Researcher: Which surface of the target does the binder cover? The target is an anti-sigma factor antagonist from Actinokineospora, possibly one domain of it, and the binder is a nanobody, numbered sequentially along its chain.

Target: MTSEGIGSAVVVPVGDRVDADTLGAVADHIPTRPAAIVLDLTAVSFLDSAALSLLVTEHNRCADHGIPLRLVADTSVVTRPIELTGLDRLLDIHPTVESAVRAE

Starting nanobody: QVQLVETGGGLVQAGGSLRLSCAASGNTSIPDLMGWYRQAPGKQRELVAAITVGGGAIYADSVQGRFTISRDNAKNAVYLQMNSLTPEDTAVYFCNANQRREDRPGLVDRYWGQGTQVTVSS

Computed backbone of the complex, before any changes:
Amino acid sequence: MTSEGIGSAVVVPVGDRVDADTLGAVADHIPTRPAAIVLDLTAVSFLDSAALSLLVTEHNRCADHGIPLRLVADTSVVTRPIELTGLDRLLDIHPTVESAVRAE
Amino acid sequence: QVQLVETGGGLVQAGGSLRLSCAASGNTSIPDLMGWYRQAPGKQRELVAAITVGGGAIYADSVQGRFTISRDNAKNAVYLQMNSLTPEDTAVYFCNANQRREDRPGLVDRYWGQGTQVTVSS
């Protein structure tokens, strides 16, 4: 829902790759207790096994703190690896930032 | 409701192999994701490997090519074959499962085992 005095979701833009900086950014936001953390993966050009491992790690970390993690992805370079592994059953994927922010 | 029981840990010489097993019991829907994490003394718990109900597997870079995760959905069990072990693999290994809730779509139940010690001597 909402955080104090602000819209409830925090949007974390991710650059070319999901990496350790992504982990740091998510970790920095957890103490502020946002209603959701939204990872914007629309600029990601490559999603390998290491990146998938990081996404699962972030999923579990957010879940342990009761904070929804939502991913924004609209390109096959991101969506296909997630679907091929079956992680789309677990990871909350949205086509746009707007839909991820408005999700419940 | 779901209990995870790990077995197969122990002491092994460097270069050796171990096979970890974890079985889920209790109210046993097939977990959507099962996997293994490890924690060495003074370090954070880290993902080792995970496998989806459909068989898609992911691995940490540090174990890629040496460890193989598999699962048996009929037994609600997950296995980790660990080869070419080094002292850096010494840790408590925890089984983890994530299960989508049937009674509340959109919610996920998460379960952890108690852990099994793996010690690799040089």

Modeller: The site spans a helix from S49 to D64, a leucine-rich stretch from L84 to L90, and the neighbouring strand and loops. The structures are generated by a model, and every effect on binding is predicted from them, not measured. The starting nanobody has no reliable placement on the target.

Researcher: What does I58→K do in the nanobody's CDR2?

Modeller: It is disfavored by the calculation. A branched hydrophobic side chain becomes long and positively charged, but neither version docks convincingly, so contacts cannot explain the drop.

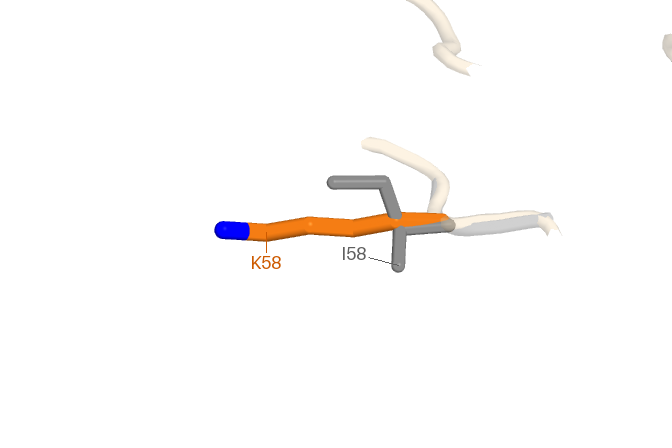
I58→K with the old binder laid onto the new pose and no target residue near enough to draw; close-ups show old side chains gray, new ones orange and target residues blue. Only one of the repeated predictions is pictured each time, with dashes for its possible hydrogen bonds; some don't hold up in repeat predictions, and the text doesn't count them.

Researcher: And T52→Q, in the same loop?

Modeller: This mutant scores below the start. Glutamine is longer and more flexible than threonine, but with the pose still uncertain, no particular interaction can be blamed.

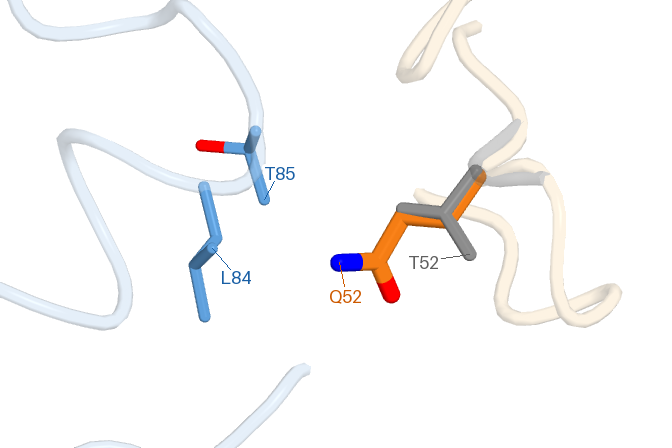
T52→Q near target L84 and T85, with the old binder laid onto the new pose.

Researcher: What about V53→S/G56→S/N98→Q, across CDR2 and CDR3?

Modeller: The combination is predicted to strengthen binding and becomes the working design. A defined pose emerges: the binder's S56 rests against target T85, while its Q98 hydrogen-bonds to H59 and N60 and lies against L90. The binder's S53 has no consistent partner. Glutamine's extra reach may help, but the credit belongs to the set.

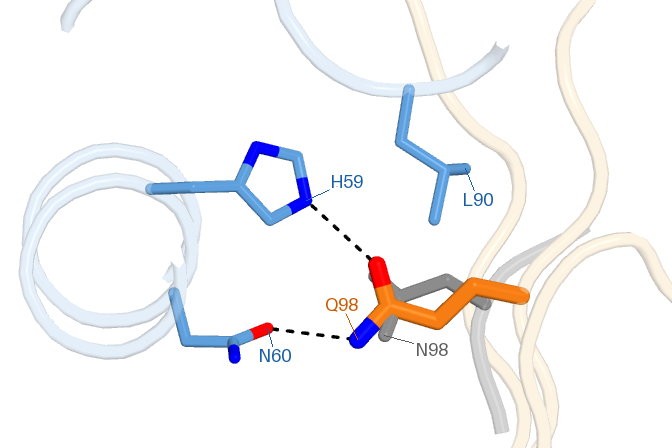
N98→Q with target H59, N60 and L90.

Researcher: How does D32→Y/T52→V/G106→R fare?

Modeller: It scores far below the working design, and the pose becomes unreliable. D32, in CDR1, forms a salt bridge with target R89, which tyrosine cannot keep. T52 hydrogen-bonds to the target's T85 backbone, and valine has no hydroxyl for that. Arginine also adds bulk where G106 just brushes target D92. Any of these could contribute.

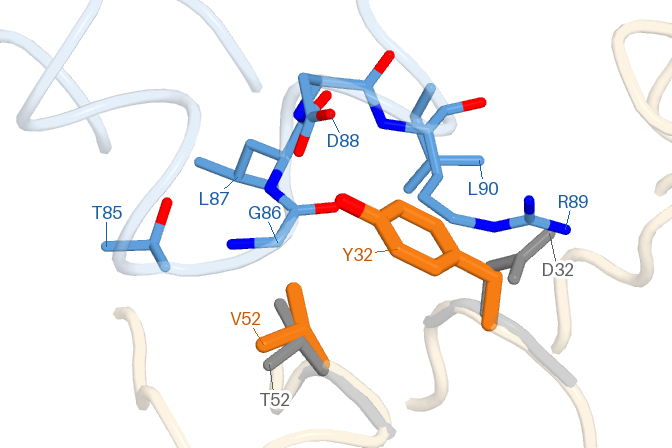
D32→Y/T52→V near target T85, L87 and R89, laid onto the earlier pose.

Researcher: Suppose the changes are D32→Y/R100→Y/G106→I.

Modeller: The calculation strongly disfavors them, again without a dependable pose. Replacing the binder's R100 removes a positive charge beside target R89, which might seem helpful. However, this mutant also gives up the D32 salt bridge and the flexibility of G106. It shares those losses with the previous mutant, making both suspects.

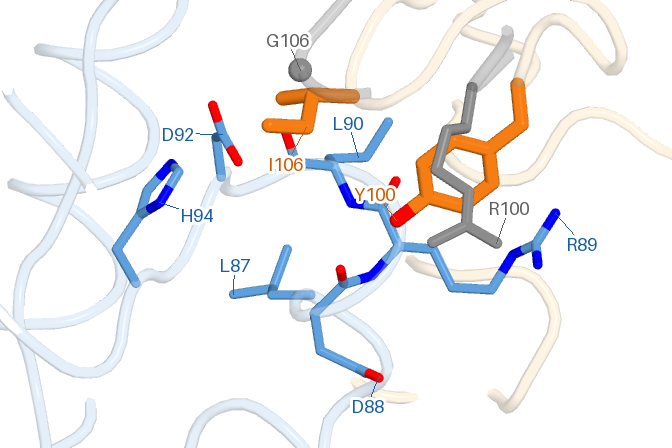
G106→I/R100→Y near target R89, L90 and D92, laid onto the earlier pose.

Researcher: What happens with R110→N alone, in CDR3?

Modeller: It is predicted to strengthen binding greatly and is carried forward. The arginine forms a salt bridge with target D64. Asparagine instead hydrogen-bonds to both N60 and D64, while staying against A63. Nearby, the binder's N96 gains a hydrogen bond to N60 as Y37 and Q98 lose theirs, and its L47 and L107 meet target V56 and P68. A compact amide probably lets the nanobody sit better along this helix.

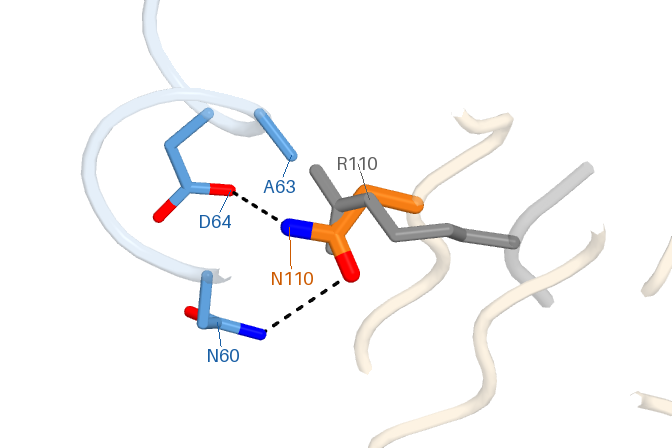
R110→N with target N60, A63 and D64.

Researcher: And L33→F in CDR1?

Modeller: That scores far below the working design. The leucine nestles against target L87 and L90, whereas with phenylalanine no trustworthy pose is found. Both are hydrophobic, so the likely problem is fitting a larger, rigid ring into this patch.

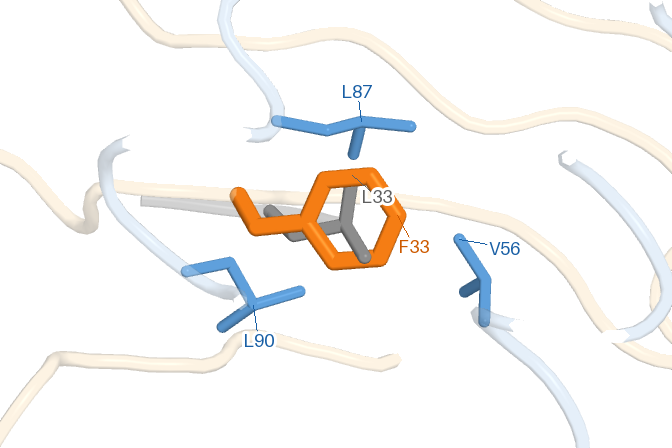
L33→F with target V56, L87 and L90.

Researcher: What comes of D103→G/V108→S/N110→R?

Modeller: Binding is predicted to weaken sharply. Position 103 has no regular target partner either way, and S108 only grazes H59, which valine leans on. Arginine restores the salt bridge to D64 but gives up the asparagine's hydrogen bonds, and the N96 bond to target N60 and L107 contact with P68 disappear. Since this reverses the earlier gain at 110, arginine is the leading suspect.

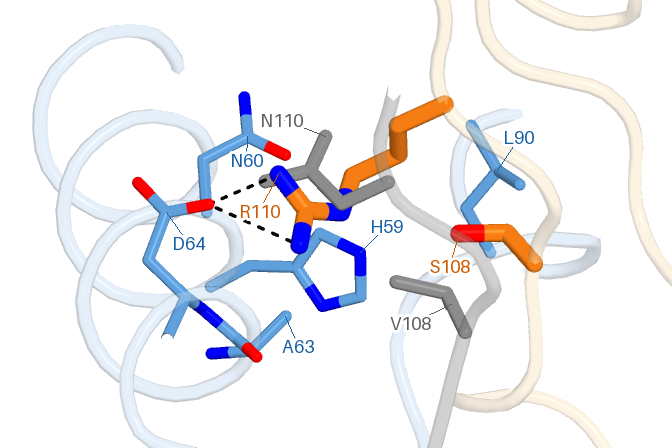
N110→R/V108→S with target H59, N60, A63 and D64.

Researcher: Does reversing a charge with R100→D make a difference?

Modeller: It is disfavored by the calculation. The binder's arginine lightly touches target D88, R89 and L90, while aspartate finds no lasting contact. An acid might be expected to pair with R89, but no such bridge appears. These faint contacts do not really explain the loss.

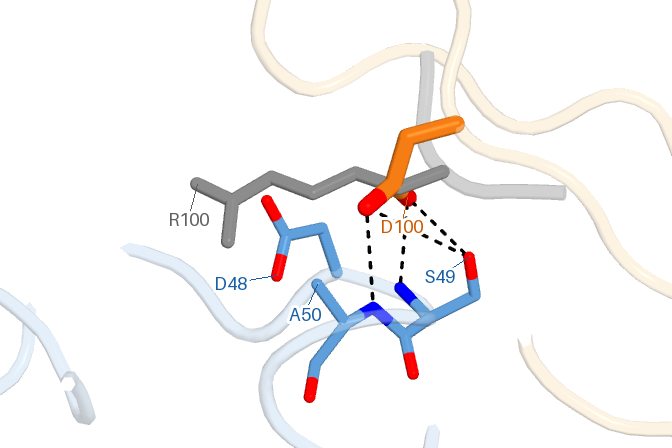
R100→D near target D48, S49 and A50, with the old binder laid onto the new pose.

Researcher: How about V108→T/N110→Q?

Modeller: The mutant scores about level with the working design, which stays. Threonine keeps valine's contact with target H59 and adds a hydrogen bond. Glutamine retains the bonds to N60 and D64 and also reaches the N60 backbone. Meanwhile, the binder's N96 and Q98 lose their bonds to N60 and H59, so the polar network seems rearranged without net gain.

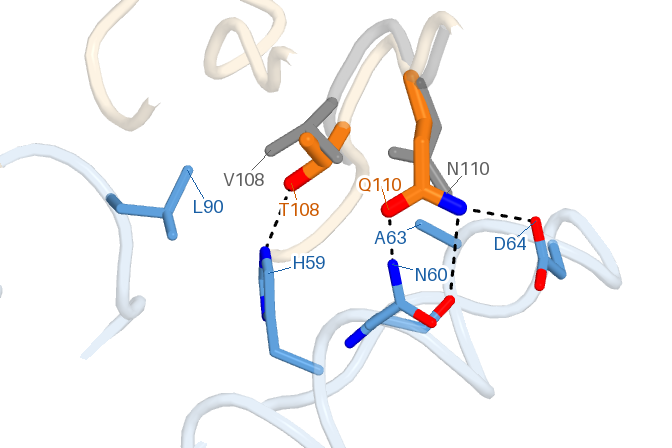
N110→Q/V108→T with target H59, N60, A63 and D64.

Researcher: What is the prediction for L33→G/R104→N/L107→W?

Modeller: Much weaker binding, with no settled pose. Glycine strips away the side chain that meets target L87 and L90, and tryptophan puts a large ring where L107 meets P68. Asparagine removes a positive charge near target R70, but any benefit is hidden, plausibly by disrupted hydrophobic packing.

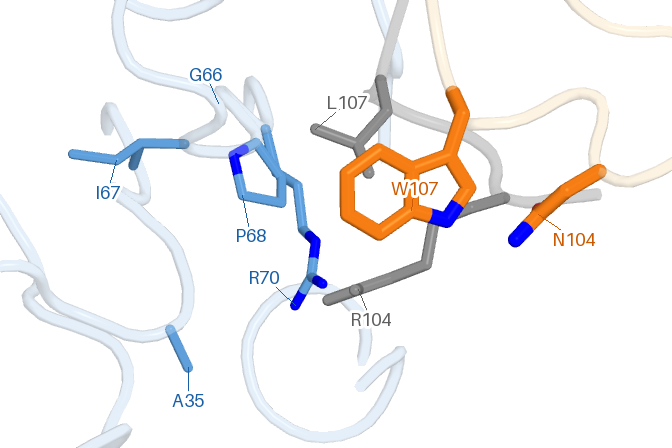
L107→W/R104→N near target G66, I67, P68 and R70, laid onto the earlier pose.

Researcher: And D32→K/T52→N?

Modeller: The calculation disfavors this pair heavily and cannot place the nanobody with confidence. Lysine puts a positive charge where aspartate pairs with target R89. Asparagine remains polar, but may not reproduce threonine's combination of bonding to the T85 backbone and touching L87. Their effects cannot be separated.

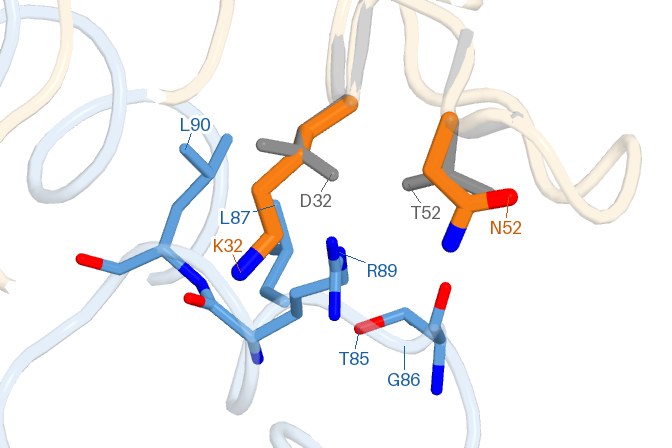
T52→N/D32→K near target T85, L87 and R89, laid onto the earlier pose.

Researcher: What does P105→N do in CDR3?

Modeller: Predicted binding is essentially unchanged, and the change is not kept. Proline just skims target D92, while asparagine skims P68, R70 and E104 as well. Even with a new bond from the binder's R100 to the target's L91 backbone, these peripheral contacts seem to add little.

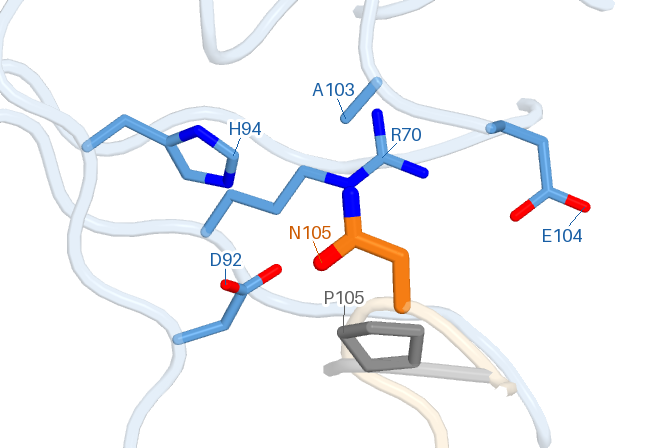
P105→N with target R70, D92, A103 and E104.

Researcher: And the pair I58→H/P105→N?

Modeller: It scores below the working design. N105 now makes hydrogen bonds with target R70 and E104. However, isoleucine sits against target S53 and L87, whereas histidine only brushes L87, and the binder's Y59 loses its backbone bond to that serine. Since P105→N alone is neutral, histidine is the probable cause, perhaps because its polar ring fits this patch poorly.

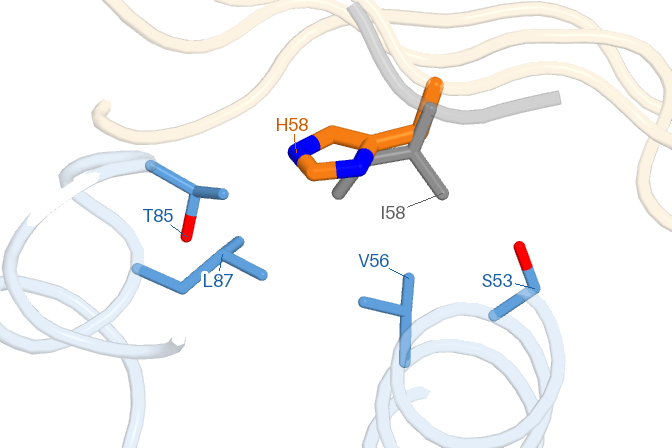
I58→H with target S53, V56, T85 and L87.

Researcher: Where does D32→A/N96→P/R104→K land?

Modeller: Far below the working design, with the docking uncertain. Alanine cannot bridge to target R89. Proline removes the amide that bonds to target N60 and may distort the base of CDR3. Lysine keeps the positive charge at 104 and looks the mildest change, though it is not isolated here.

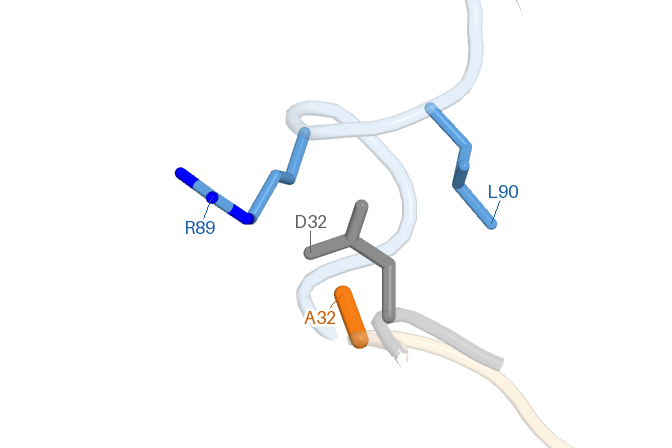
D32→A near target R89 and L90, laid onto the earlier pose.

Researcher: What about a larger side chain, V108→F?

Modeller: The calculation has no real preference, so valine stays. Phenylalanine extends the contact from target H59 to L90. Elsewhere, the binder's D32 loses its bridge to R89, and T52 loses its hold on T85 and L87. Gains and losses may cancel, which also suggests that the salt bridge is not indispensable.

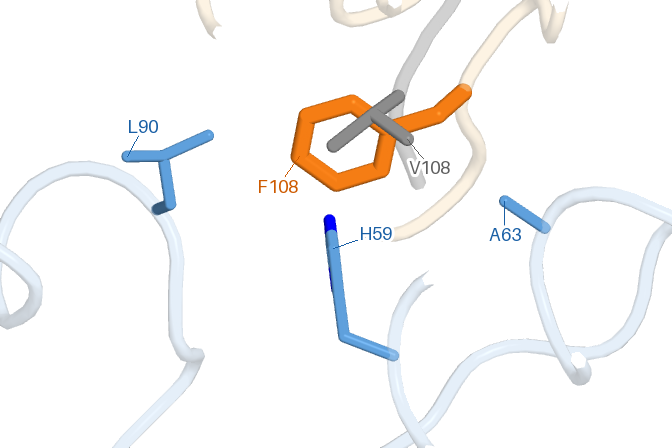
V108→F with target H59, A63 and L90.

Researcher: And R104→K/V108→S?

Modeller: Together they are favored by the calculation and become the working design. Arginine sits near the like charge of target R70, whereas lysine lies against P68. Serine stays against H59 and hydrogen-bonds to it, as the binder's Q98 loses that bond. The binder's P105 also gains a backbone bond to R70. Reduced repulsion and better loop seating may explain it. Both changes also occur in poorly scoring mutants, so their benefit may depend on context.

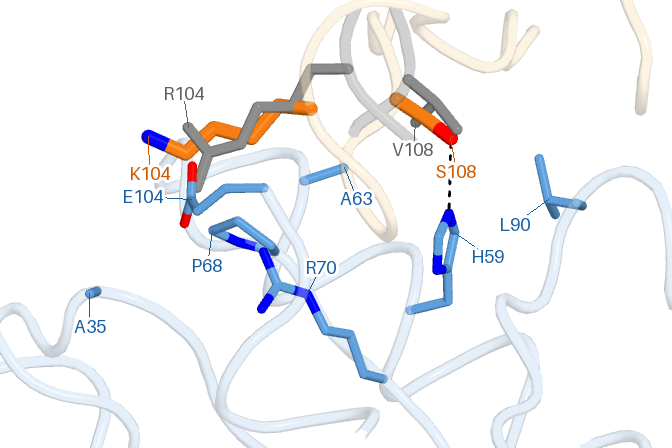
V108→S/R104→K with target H59, P68 and R70.

Researcher: Which design is best overall, and what does this target want?

Modeller: The best carries V53→S/G56→S/N98→Q/R104→K/V108→S/R110→N. It scores far above the start and has a confidently predicted interface.

Final nanobody: QVQLVETGGGLVQAGGSLRLSCAASGNTSIPDLMGWYRQAPGKQRELVAAITSGGSAIYADSVQGRFTISRDNAKNAVYLQMNSLTPEDTAVYFCNAQQRREDKPGLSDNYWGQGTQVTVSS

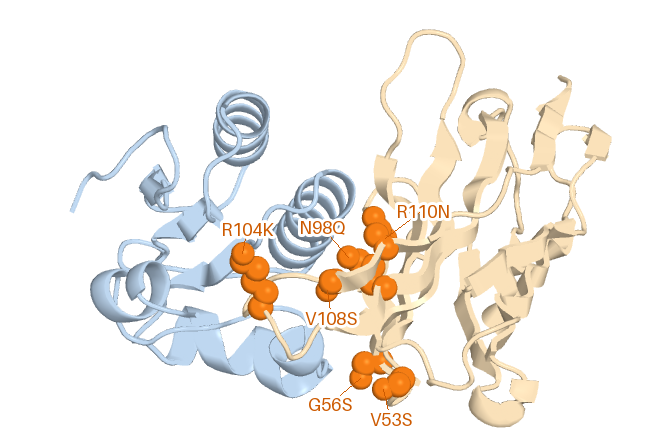
The final complex, with the target pale blue, the binder pale orange and side chains that differ from the start as orange spheres.

Modeller: The predictions favor neutral polar side chains along the target's H59, N60 and D64. The clearest case is an amide at binder position 110, supported by N96, Q98 and S108, with framework Y37 and W112 alongside. Position 108 tolerates several sizes.

On the hydrophobic patches, they favor moderate bulk: the binder's L33 against L90, L47 and I58 against V56, and L107 against P68, next to a backbone bond between G106 and target L69. Small hydroxyl side chains at 52 and 56 suit the target's T85 and L87 region. An acid at 32 complements R89, although every replacement there comes with other changes.

The predictions argue against arginine at 110, phenylalanine or glycine at 33, lysine or histidine at 58, and aspartate at 100. An added hydrogen bond or salt bridge appears useful only when the surrounding contacts still fit.